# Side-chain changes in a nanobody against MutM

The target was formamidopyrimidine-DNA glycosylase (MutM) from Thermomicrobium roseum.

Target sequence: PELPEVETIRRTLAPVLIGALVIGALRGEHPEDILLDPWPVFARRVRRHRIVALERRGKYLAARFEDGDRLVIHLGMTGELRLSHPATAPGKHCHLALVLRSLRPLPPSLVDQRQRFLLRYLDIRRFGRIALLDQAGWETFTARLGPEPLDPTLDPRALWSRLRERRTAIKAALLDQALLAGIGNIYADEALFQARLHPARRCQTLSLDEVERLLVALRTVLSAAIENAGTTIRDYRDGQGRAGSFQSRLQVYGKPAGTPCPRCGTGLARIRIAGRSSVFCPRCQPLH

Starting nanobody, numbered sequentially along the chain: EVQLVESGGGLVQPGGSLRLSCAASGFTFSDYTMGWFRQAPGQEREFVAVISNNGTNTQYSDSAEGRFTISRDNAKNTVYLQMNSLKPEDTGVYFCARGAWEINESGMDVWGQGTQVTVSS

Structure prediction before any mutation:
């Protein structure tokens, strides 16, 4: 899950989660792989907290509690948050659940007679992370993150100034959460294609005009992905258990080398940048 | 002080093997995900392998899958990278890193100094 998937999860969970009271937590298969806190500490600290907001910073989801503490969730590669009725079996790879009580009406398929429901965390690969942070911890954590690419006040000139200080490939820089928060492999490749920029272009060689085009491309691709409920290649689901649909709109990501470019018909190329596969059109995205 | 110290690099012929070690100190080793990254001259540092805090879960880059094995010994505060079937393109400085939140480069908060691996005919 990248920014669009996490934002879709936020939007689809918020109507159910905001206002709910955490009344307990349930162990699953491997909570120790997911939690940054020991289970007894986590289970004690999360109880009796009311969720007042569901926030997103980059790829991080944060349930903010009344007292300012936050439950911060990073989904890794295969993390899923699933709402379920307390009687529903957890399924495979469920590592923990919150027990919540709703103060508003919810469908009987989701809540029991006492208005309880579960928020389950499932993760096939177990590289997601969950932690409780107080306000100071949250401030320290988010200070390391770059600006939100969808923030309309993000100045292309400021981004350009930061890129001029870097000698790395632009794709590697886009994956750096300290530069821009929330961009991963899928949306880096898609945005670079739309901006007509080669993924190996060195950051310091980009003109202001090229950075402006890149930021517009990022916003366009990310917004379209959110409007289509994110990209599901294999596992991603929104807060209601539904697959995203943006995968049918992907132009380059995941395409085999030689696939015709959707813009010009030239065979797409594949290279590695920082150990990750990058797909691009060599005609539309020239290096020089 | 939090430290990661790599060792086990060296010169090896193509097709050969090396085992890298990373000794950790100054923190509770078993609380952290550990990873190996590498950097060839003039190239970006790239992900090689990561292992979960209890050792039960691993992930590899495409180039490492099937040839390299990451492991850890929490009693010895050490993470390892067994590298088999080495190729000239594996040449570079190999870094050990620890992380809490993400498995990628930006999610790693402590890095070792690196150990040189050279694969040449």
């Amino acid at each position: 899950p990248e920014l669009p998937e996490v934002e879709t999860i936020r939007r689809t969970l918020a109507p159910v989660l905001i206002g709910a009271l955490v009344i307990g937590a349930l162990r699953g298969e491997h909570p120790e792989d997911i939690l940054l806190d020991p289970w007894p500490v986590f289970a004690r600290r999360v109880r009796r907290h009311r969720i007042v907001a569901l926030e997103r910073r980059g790829k991080y989801l944060a349930a903010r509690f009344e007292d300012g503490d936050r439950l911060v969730i990073h989904l890794g590669m295969t993390g899923e948050l699933r709402l379920s009725h307390p009687a529903t079996a957890p399924g495979k790879h469920c590592h923990l659940a919150l027990v919540l009580r709703s103060l508003r009406p919810l469908p009987p398929s989701l809540v029991d007679q006492r208005q309880r429901f579960l928020l389950r965390y499932l993760d096939i690969r177990r590289f997601g992370r969950i932690a409780l942070l107080d306000q100071a911890g949250w401030e320290t954590f988010t200070a390391r993150l770059g600006p939100e690419p969808l923030d309309p006040t993000l100045d292309p000139r400021a981004l350009w100034s930061r890129l001029r200080e870097r000698r790395t490939a632009i794709k590697a820089a886009l994956l750096d959460q300290a530069l821009l928060a929330g961009i991963g492999n899928i949306y880096a490749d898609e945005a670079l294609f739309q901006a007509r920029l080669h993924p190996a272009r060195r950051c310091q060689t980009l003109s202001l005009d090229e950075v402006e085009r890149l930021l517009v491309a990022l916003r366009t691709v990310l917004s379209a992905a959110i409007e289509n409920a994110g990209t599901t290649i294999r596992d991603y689901r929104d807060g209601q258990g539904r697959a995203g649909s943006f995968q049918s709109r992907l132009q380059v990501y995941g395409k085999p080398a030689g696939t015709p470019c959707p813009r010009c018909g030239t065979g797409l190329a594949r290279i590695r940048i920082a150990g990750r596969s990058s797909v691009f059109c060599p005609r539309c995205q020239p290096l020089h | 002080e939090v430290q990661l110290v790599e060792s086990g690099g060296g010169l090896v012929q193509p097709g050969g093997s090396l085992r890298l070690s990373c000794a950790a100190s100054g923190f509770t080793f078993s609380d952290y995900t550990m990873g190996w990254f590498r950097q060839a001259p003039g190239q970006e540092r790239e992900f090689v392998a990561v292992i979960s805090n209890n050792g039960t879960n691993t992930q590899y880059s495409d180039s490492a899958e099937g040839r390299f094995t990451i492991s850890r010994d929490n009693a010895k505060n050490t993470v390892y990278l067994q590298m088999n079937s080495l190729k000239p393109e594996d040449t570079g400085v190999y870094f050990c890193a620890r992380g809490a939140w993400e498995i990628n480069e930006s999610g790693m908060d402590v890095w070792g100094q690196g150990t040189q691996v050279t694969v040449s005919s």

All structures and binding outcomes described here were computed, not measured.

## Step 1: N57W

N57W, in the nanobody's CDR2, was predicted to be strongly deleterious. Asn57 had hydrogen-bonded to the backbone of the target's Arg125 and rested against its Arg126 and Phe127. With tryptophan there, the nanobody could not be placed reliably. The large indole may not have fitted against this target loop, and the starting sequence remained the working design.

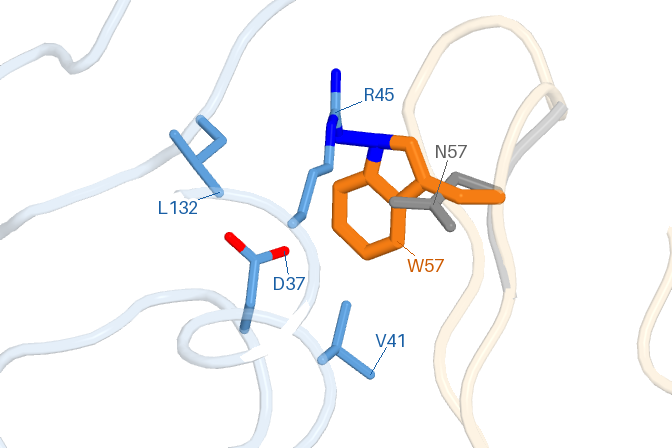
N57W, with the old binder laid onto the new pose, shows the old side chain in gray, the new one in orange and target residues Asp37, Val41, Arg45 and Leu132 in blue. Dashes in these pictures mark polar contacts in a single prediction; a bond that most other predictions lack is treated as absent in the text.

## Step 2: N57K

With N57K, computed binding went down sharply. No dependable model of the complex emerged, so lysine's contacts could not be assigned. Its length, or its positive charge beside the target's Arg125 and Arg126, could have made it a poor substitute for the short, neutral asparagine. The change was dropped.

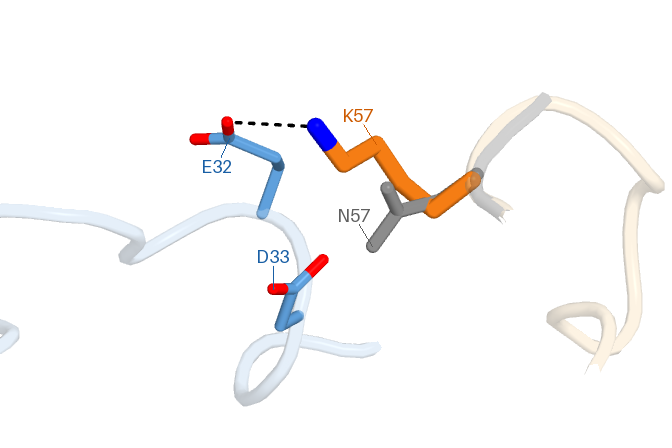
N57K is shown with target residues Glu32 and Asp33, the old binder laid onto the new pose.

## Step 3: W101Y

W101Y, in CDR3, was expected to reduce affinity greatly. Trp101 had nestled among the target's Leu36, Tyr60, Val72, His74, Arg129, Ala131 and Phe141, a largely hydrophobic and aromatic patch. The tyrosine variant's position on the target was uncertain, but a smaller ring with a polar hydroxyl would plausibly fill this site less well. The working design kept Trp101.

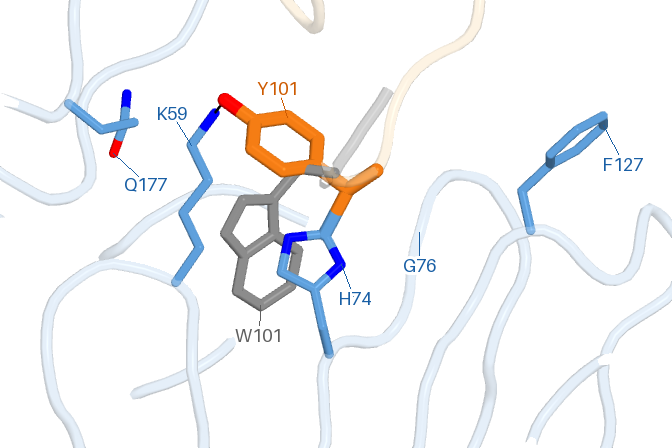
W101Y is shown with target residues Lys59, His74, Gly76, Phe127 and Gln177, the old binder laid onto the new pose.

## Step 4: N57S

The N57S variant was expected to be a much stronger binder. Serine kept the hydrogen bond to the target's Arg125 backbone and the contact with Phe127, while leaning on Arg125 instead of Arg126. Next door, the backbone of the nanobody's Thr58 gained a hydrogen bond to that same Arg125.

Packing shifted elsewhere too: among other differences, the nanobody's Thr33 met the target's Phe127 as its own Gln59 lost that contact. A shorter polar side chain probably let CDR2 settle more snugly against the target loop. N57S entered the working design.

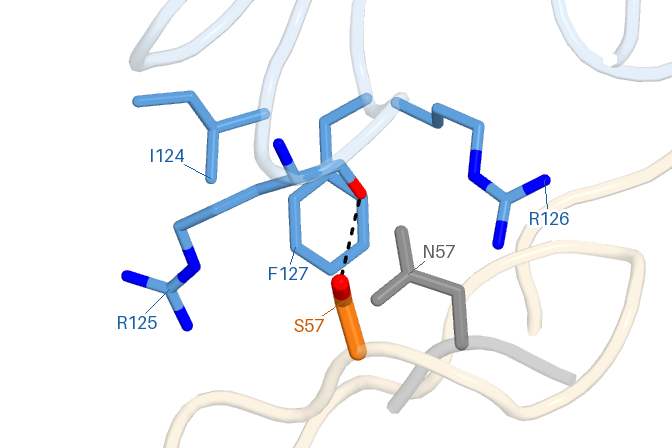
N57S is shown beside target residues Ile124, Arg125, Arg126 and Phe127.

## Step 5: W101F

Predicted binding was far weaker with W101F. In the working design, Trp101 had combined its broad packing with a backbone hydrogen bond to the target's His74, whereas the phenylalanine variant had no trustworthy placement. Since phenylalanine lacks a hydroxyl, that group could not explain both losses at this position. The size and shape of the indole seemed to matter, and Trp101 stayed.

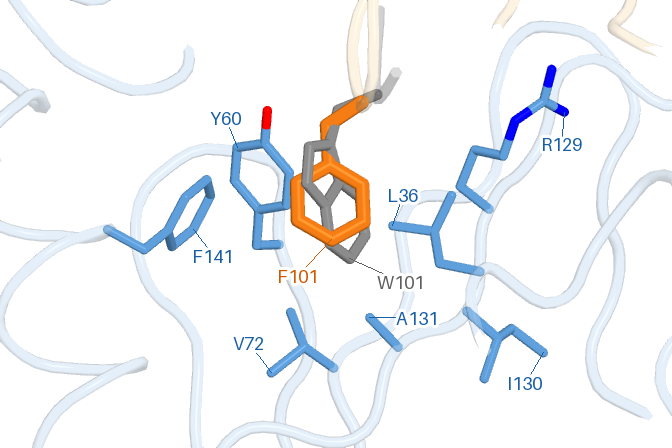
W101F is shown among target residues including Leu36, Tyr60, Val72, Arg129 and Phe141.

## Step 6: T56D

T56D, in CDR2, was expected to enhance affinity. Thr56 had lain against the target's Arg126 and hydrogen-bonded to it. Aspartate preserved the packing and formed a salt bridge with the same arginine. Pairing a carboxylate with the positive guanidinium group was the likely source of the gain, and T56D joined N57S in the working design.

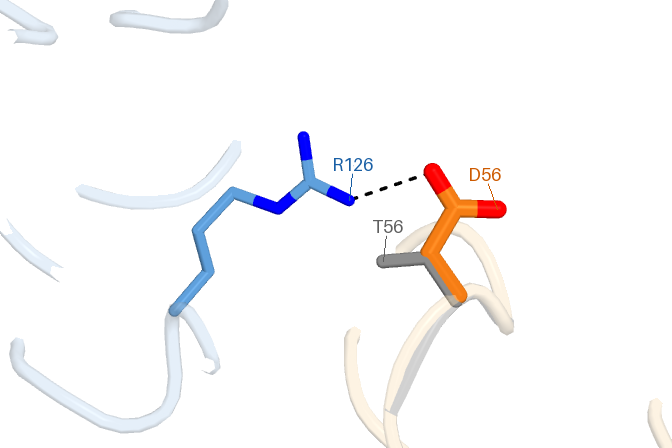
T56D is shown with target residue Arg126.

## Step 7: S52N/S57L

The CDR2 pair S52N/S57L was predicted to be highly deleterious. Both serines had touched the target's Phe127, and Ser57 had also hydrogen-bonded to the Arg125 backbone. The new complex was too uncertain for its contacts to be read. Crowding by leucine would agree with the earlier results at position 57, but Asn52 could also have been responsible. Neither change was kept.

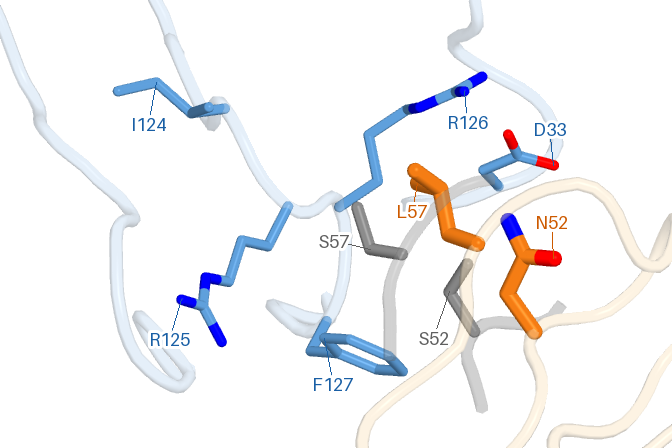
S52N/S57L is shown with target residues Asp33, Ile124, Arg125, Arg126 and Phe127.

## Step 8: S57F

Computed binding fell steeply with S57F. Phenylalanine lay against the target's Ile124, Arg125 and Arg126, but gave up serine's hydrogen bond to the Arg125 backbone and its contact with Phe127. Farther away, the nanobody's framework residue Phe47 lost its contacts with the target's Ala274 and Arg276.

New hydrogen bonds to the target's Glu32 and His74 evidently did not compensate. Bulk at position 57 may have shifted how the whole nanobody sat, and the working design retained serine.

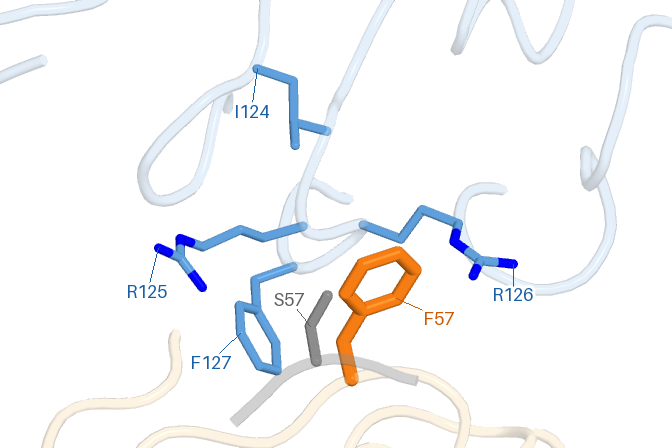
S57F is shown against target residues Ile124, Arg125, Arg126 and Phe127.

## Step 9: N54D/T58D

The variant carrying N54D/T58D in CDR2 was expected to be a weaker binder. Asn54 had hydrogen-bonded to the target's Asp33. Asp54 instead placed a negative charge near that carboxylate, although it also formed a salt bridge with the target's Arg126. Asp58 kept threonine's backbone hydrogen bond to the target's Arg125, and several framework contacts rearranged.

Repulsion from Asp33 may have outweighed the new salt bridge, but the two changes were not tested separately. Both were set aside.

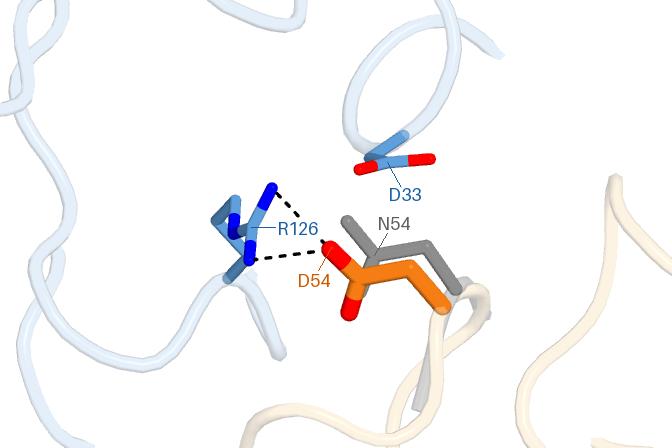
N54D is shown with target residues Asp33 and Arg126.

## Step 10: S52V/N104W

S52V/N104W, spanning CDR2 and CDR3, was expected to reduce affinity. Val52 touched the target's Arg126 as well as Phe127, which serine had already reached. Trp104 lay against the target's Arg276, which asparagine had only grazed.

Meanwhile, the nanobody's Phe47 lost its own contact with Arg276, and its Glu44 no longer rested on the target's Thr168. The added packing may have come at the framework's expense, though neither change could be singled out. The working design was unchanged.

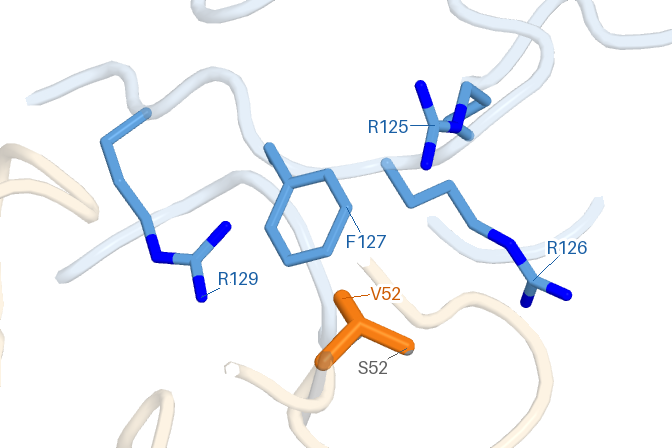
S52V is shown near target residues Arg125, Arg126, Phe127 and Arg129.

## Step 11: S52T/T58D

Predicted binding was weaker with S52T/T58D, both in CDR2. Local contacts did not explain this: Thr52 still met the target's Phe127, and the Asp58 backbone still bonded to the target's Arg125. Among mixed shifts elsewhere, the nanobody's Asp56 came near the like-charged target Asp33, and its Phe47 lost a backbone hydrogen bond to the target's Ala274. The pair was not carried forward.

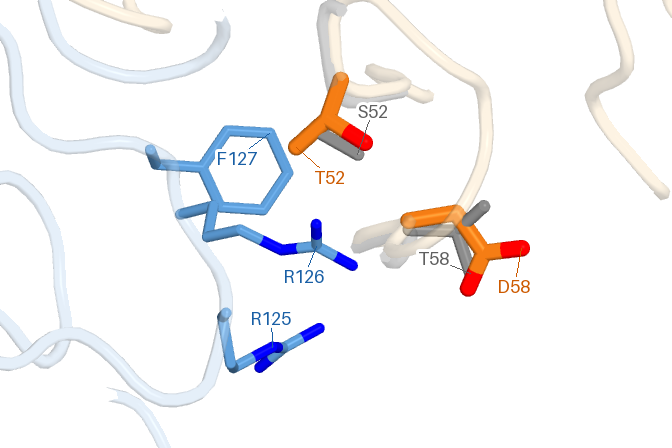
S52T/T58D is shown with target residues Arg125, Arg126 and Phe127.

## Step 12: N54S/A100F

N54S/A100F, in CDR2 and CDR3, was predicted to be slightly beneficial. Ser54 lost asparagine's hydrogen bond to the target's Asp33 and made only glancing contact there. Phe100 kept alanine's backbone hydrogen bond to the target's Arg129 and added packing against both Arg129 and Leu36, while the neighboring nanobody residue Trp101 lost contact with Leu36.

An aromatic ring suits a leucine and the long side chain of an arginine, so the extra packing may have offset the lost bond. The small gain could only be assigned to the pair, and both changes entered the working design.

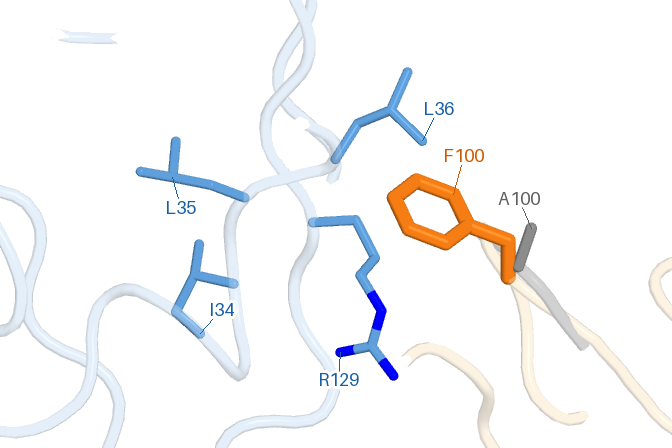
A100F is shown with target residues Ile34, Leu35, Leu36 and Arg129.

## Step 13: Y32E

Y32E, in CDR1, sent computed binding far down. Tyr32 had only brushed the target's Arg129, and glutamate found no consistent partner, so direct contacts did not account for so large a loss. Across the interface, the nanobody's Glu44 lost its bonds to the target's Ala169 and Arg202 and paired with Arg166 instead. Tyrosine may have helped support the nanobody's own loops, and it was retained.

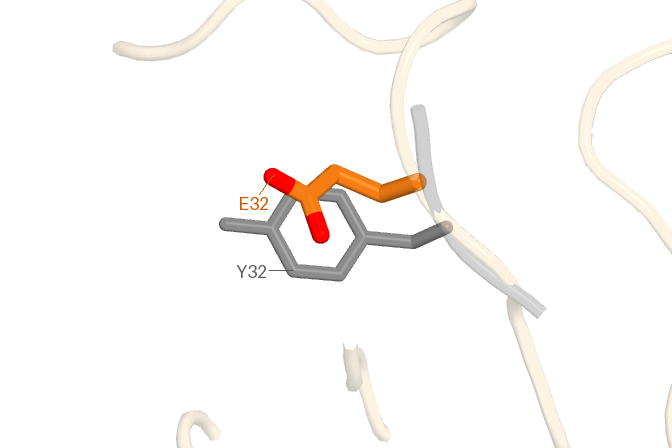
Y32E is shown with no target residue close enough to be drawn.

## Step 14: D56W

With D56W in CDR2, the nanobody was expected to be a stronger binder. Tryptophan gave up aspartate's salt bridge to the target's Arg126, but lay against both Arg125 and Arg126 and hydrogen-bonded to the Ile124 backbone. The nanobody's Ser54 gained a hydrogen bond to the target's Asp33, while its Thr33 and Asn53 lost contacts with the target's Phe127 and Arg129, respectively.

Threonine, aspartate and tryptophan all engaged Arg126. A salt bridge apparently improved on threonine's hydrogen bond, and a broad ring that also reached the target backbone improved on both. Trp56 was carried forward.

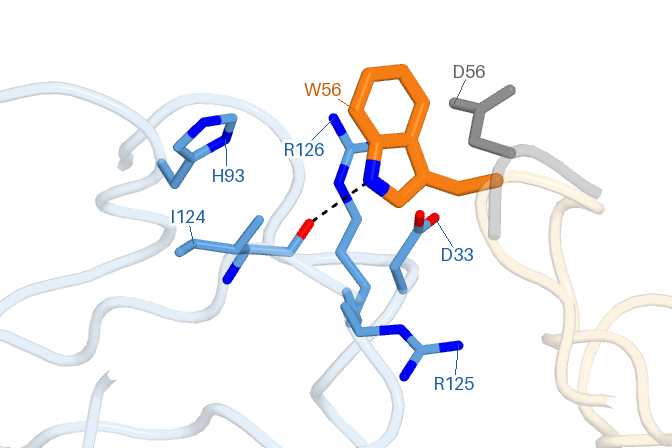
D56W is shown with target residues Asp33, His93, Ile124, Arg125 and Arg126.

## The resulting design

The best design of the series carried N54S/T56W/N57S/A100F relative to the start, and its predicted binding was far stronger.

Final sequence: EVQLVESGGGLVQPGGSLRLSCAASGFTFSDYTMGWFRQAPGQEREFVAVISNSGWSTQYSDSAEGRFTISRDNAKNTVYLQMNSLKPEDTGVYFCARGFWEINESGMDVWGQGTQVTVSS

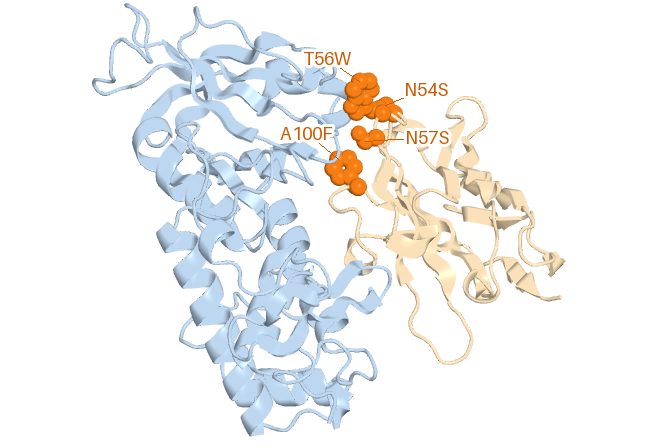
The whole final complex is shown with the target in pale blue, the nanobody in pale orange and the side chains that differ from the start as orange spheres.

## What the predictions favored against this target

In CDR3, the predictions favored tryptophan at position 101, seated among the target's Tyr60, Val72, His74, Arg129, Ala131 and Phe141. Even other aromatic residues were very poor substitutes. Beside it, Phe100 covered the target's Leu36 and Arg129 and was slightly favored in combination with Ser54.

In CDR2, adjacent positions needed opposite kinds of side chain to meet the target loop from Ile124 to Phe127. Position 57 did best with a small serine and position 56 with a large tryptophan, each hydrogen-bonded to the target backbone. The framework supplied a further patch, never changed directly: Glu44 and Glu46 paired with the target's Arg202 and Arg272, and Phe47 met the target's Ala274 and Arg276.

The predictions argued against long or bulky residues at nanobody position 57, smaller rings at 101, and glutamate in place of Tyr32. Replacing Ser52, placing aspartate at 54 or 58, and placing tryptophan at 104 were also disfavored, though that evidence came only from paired changes.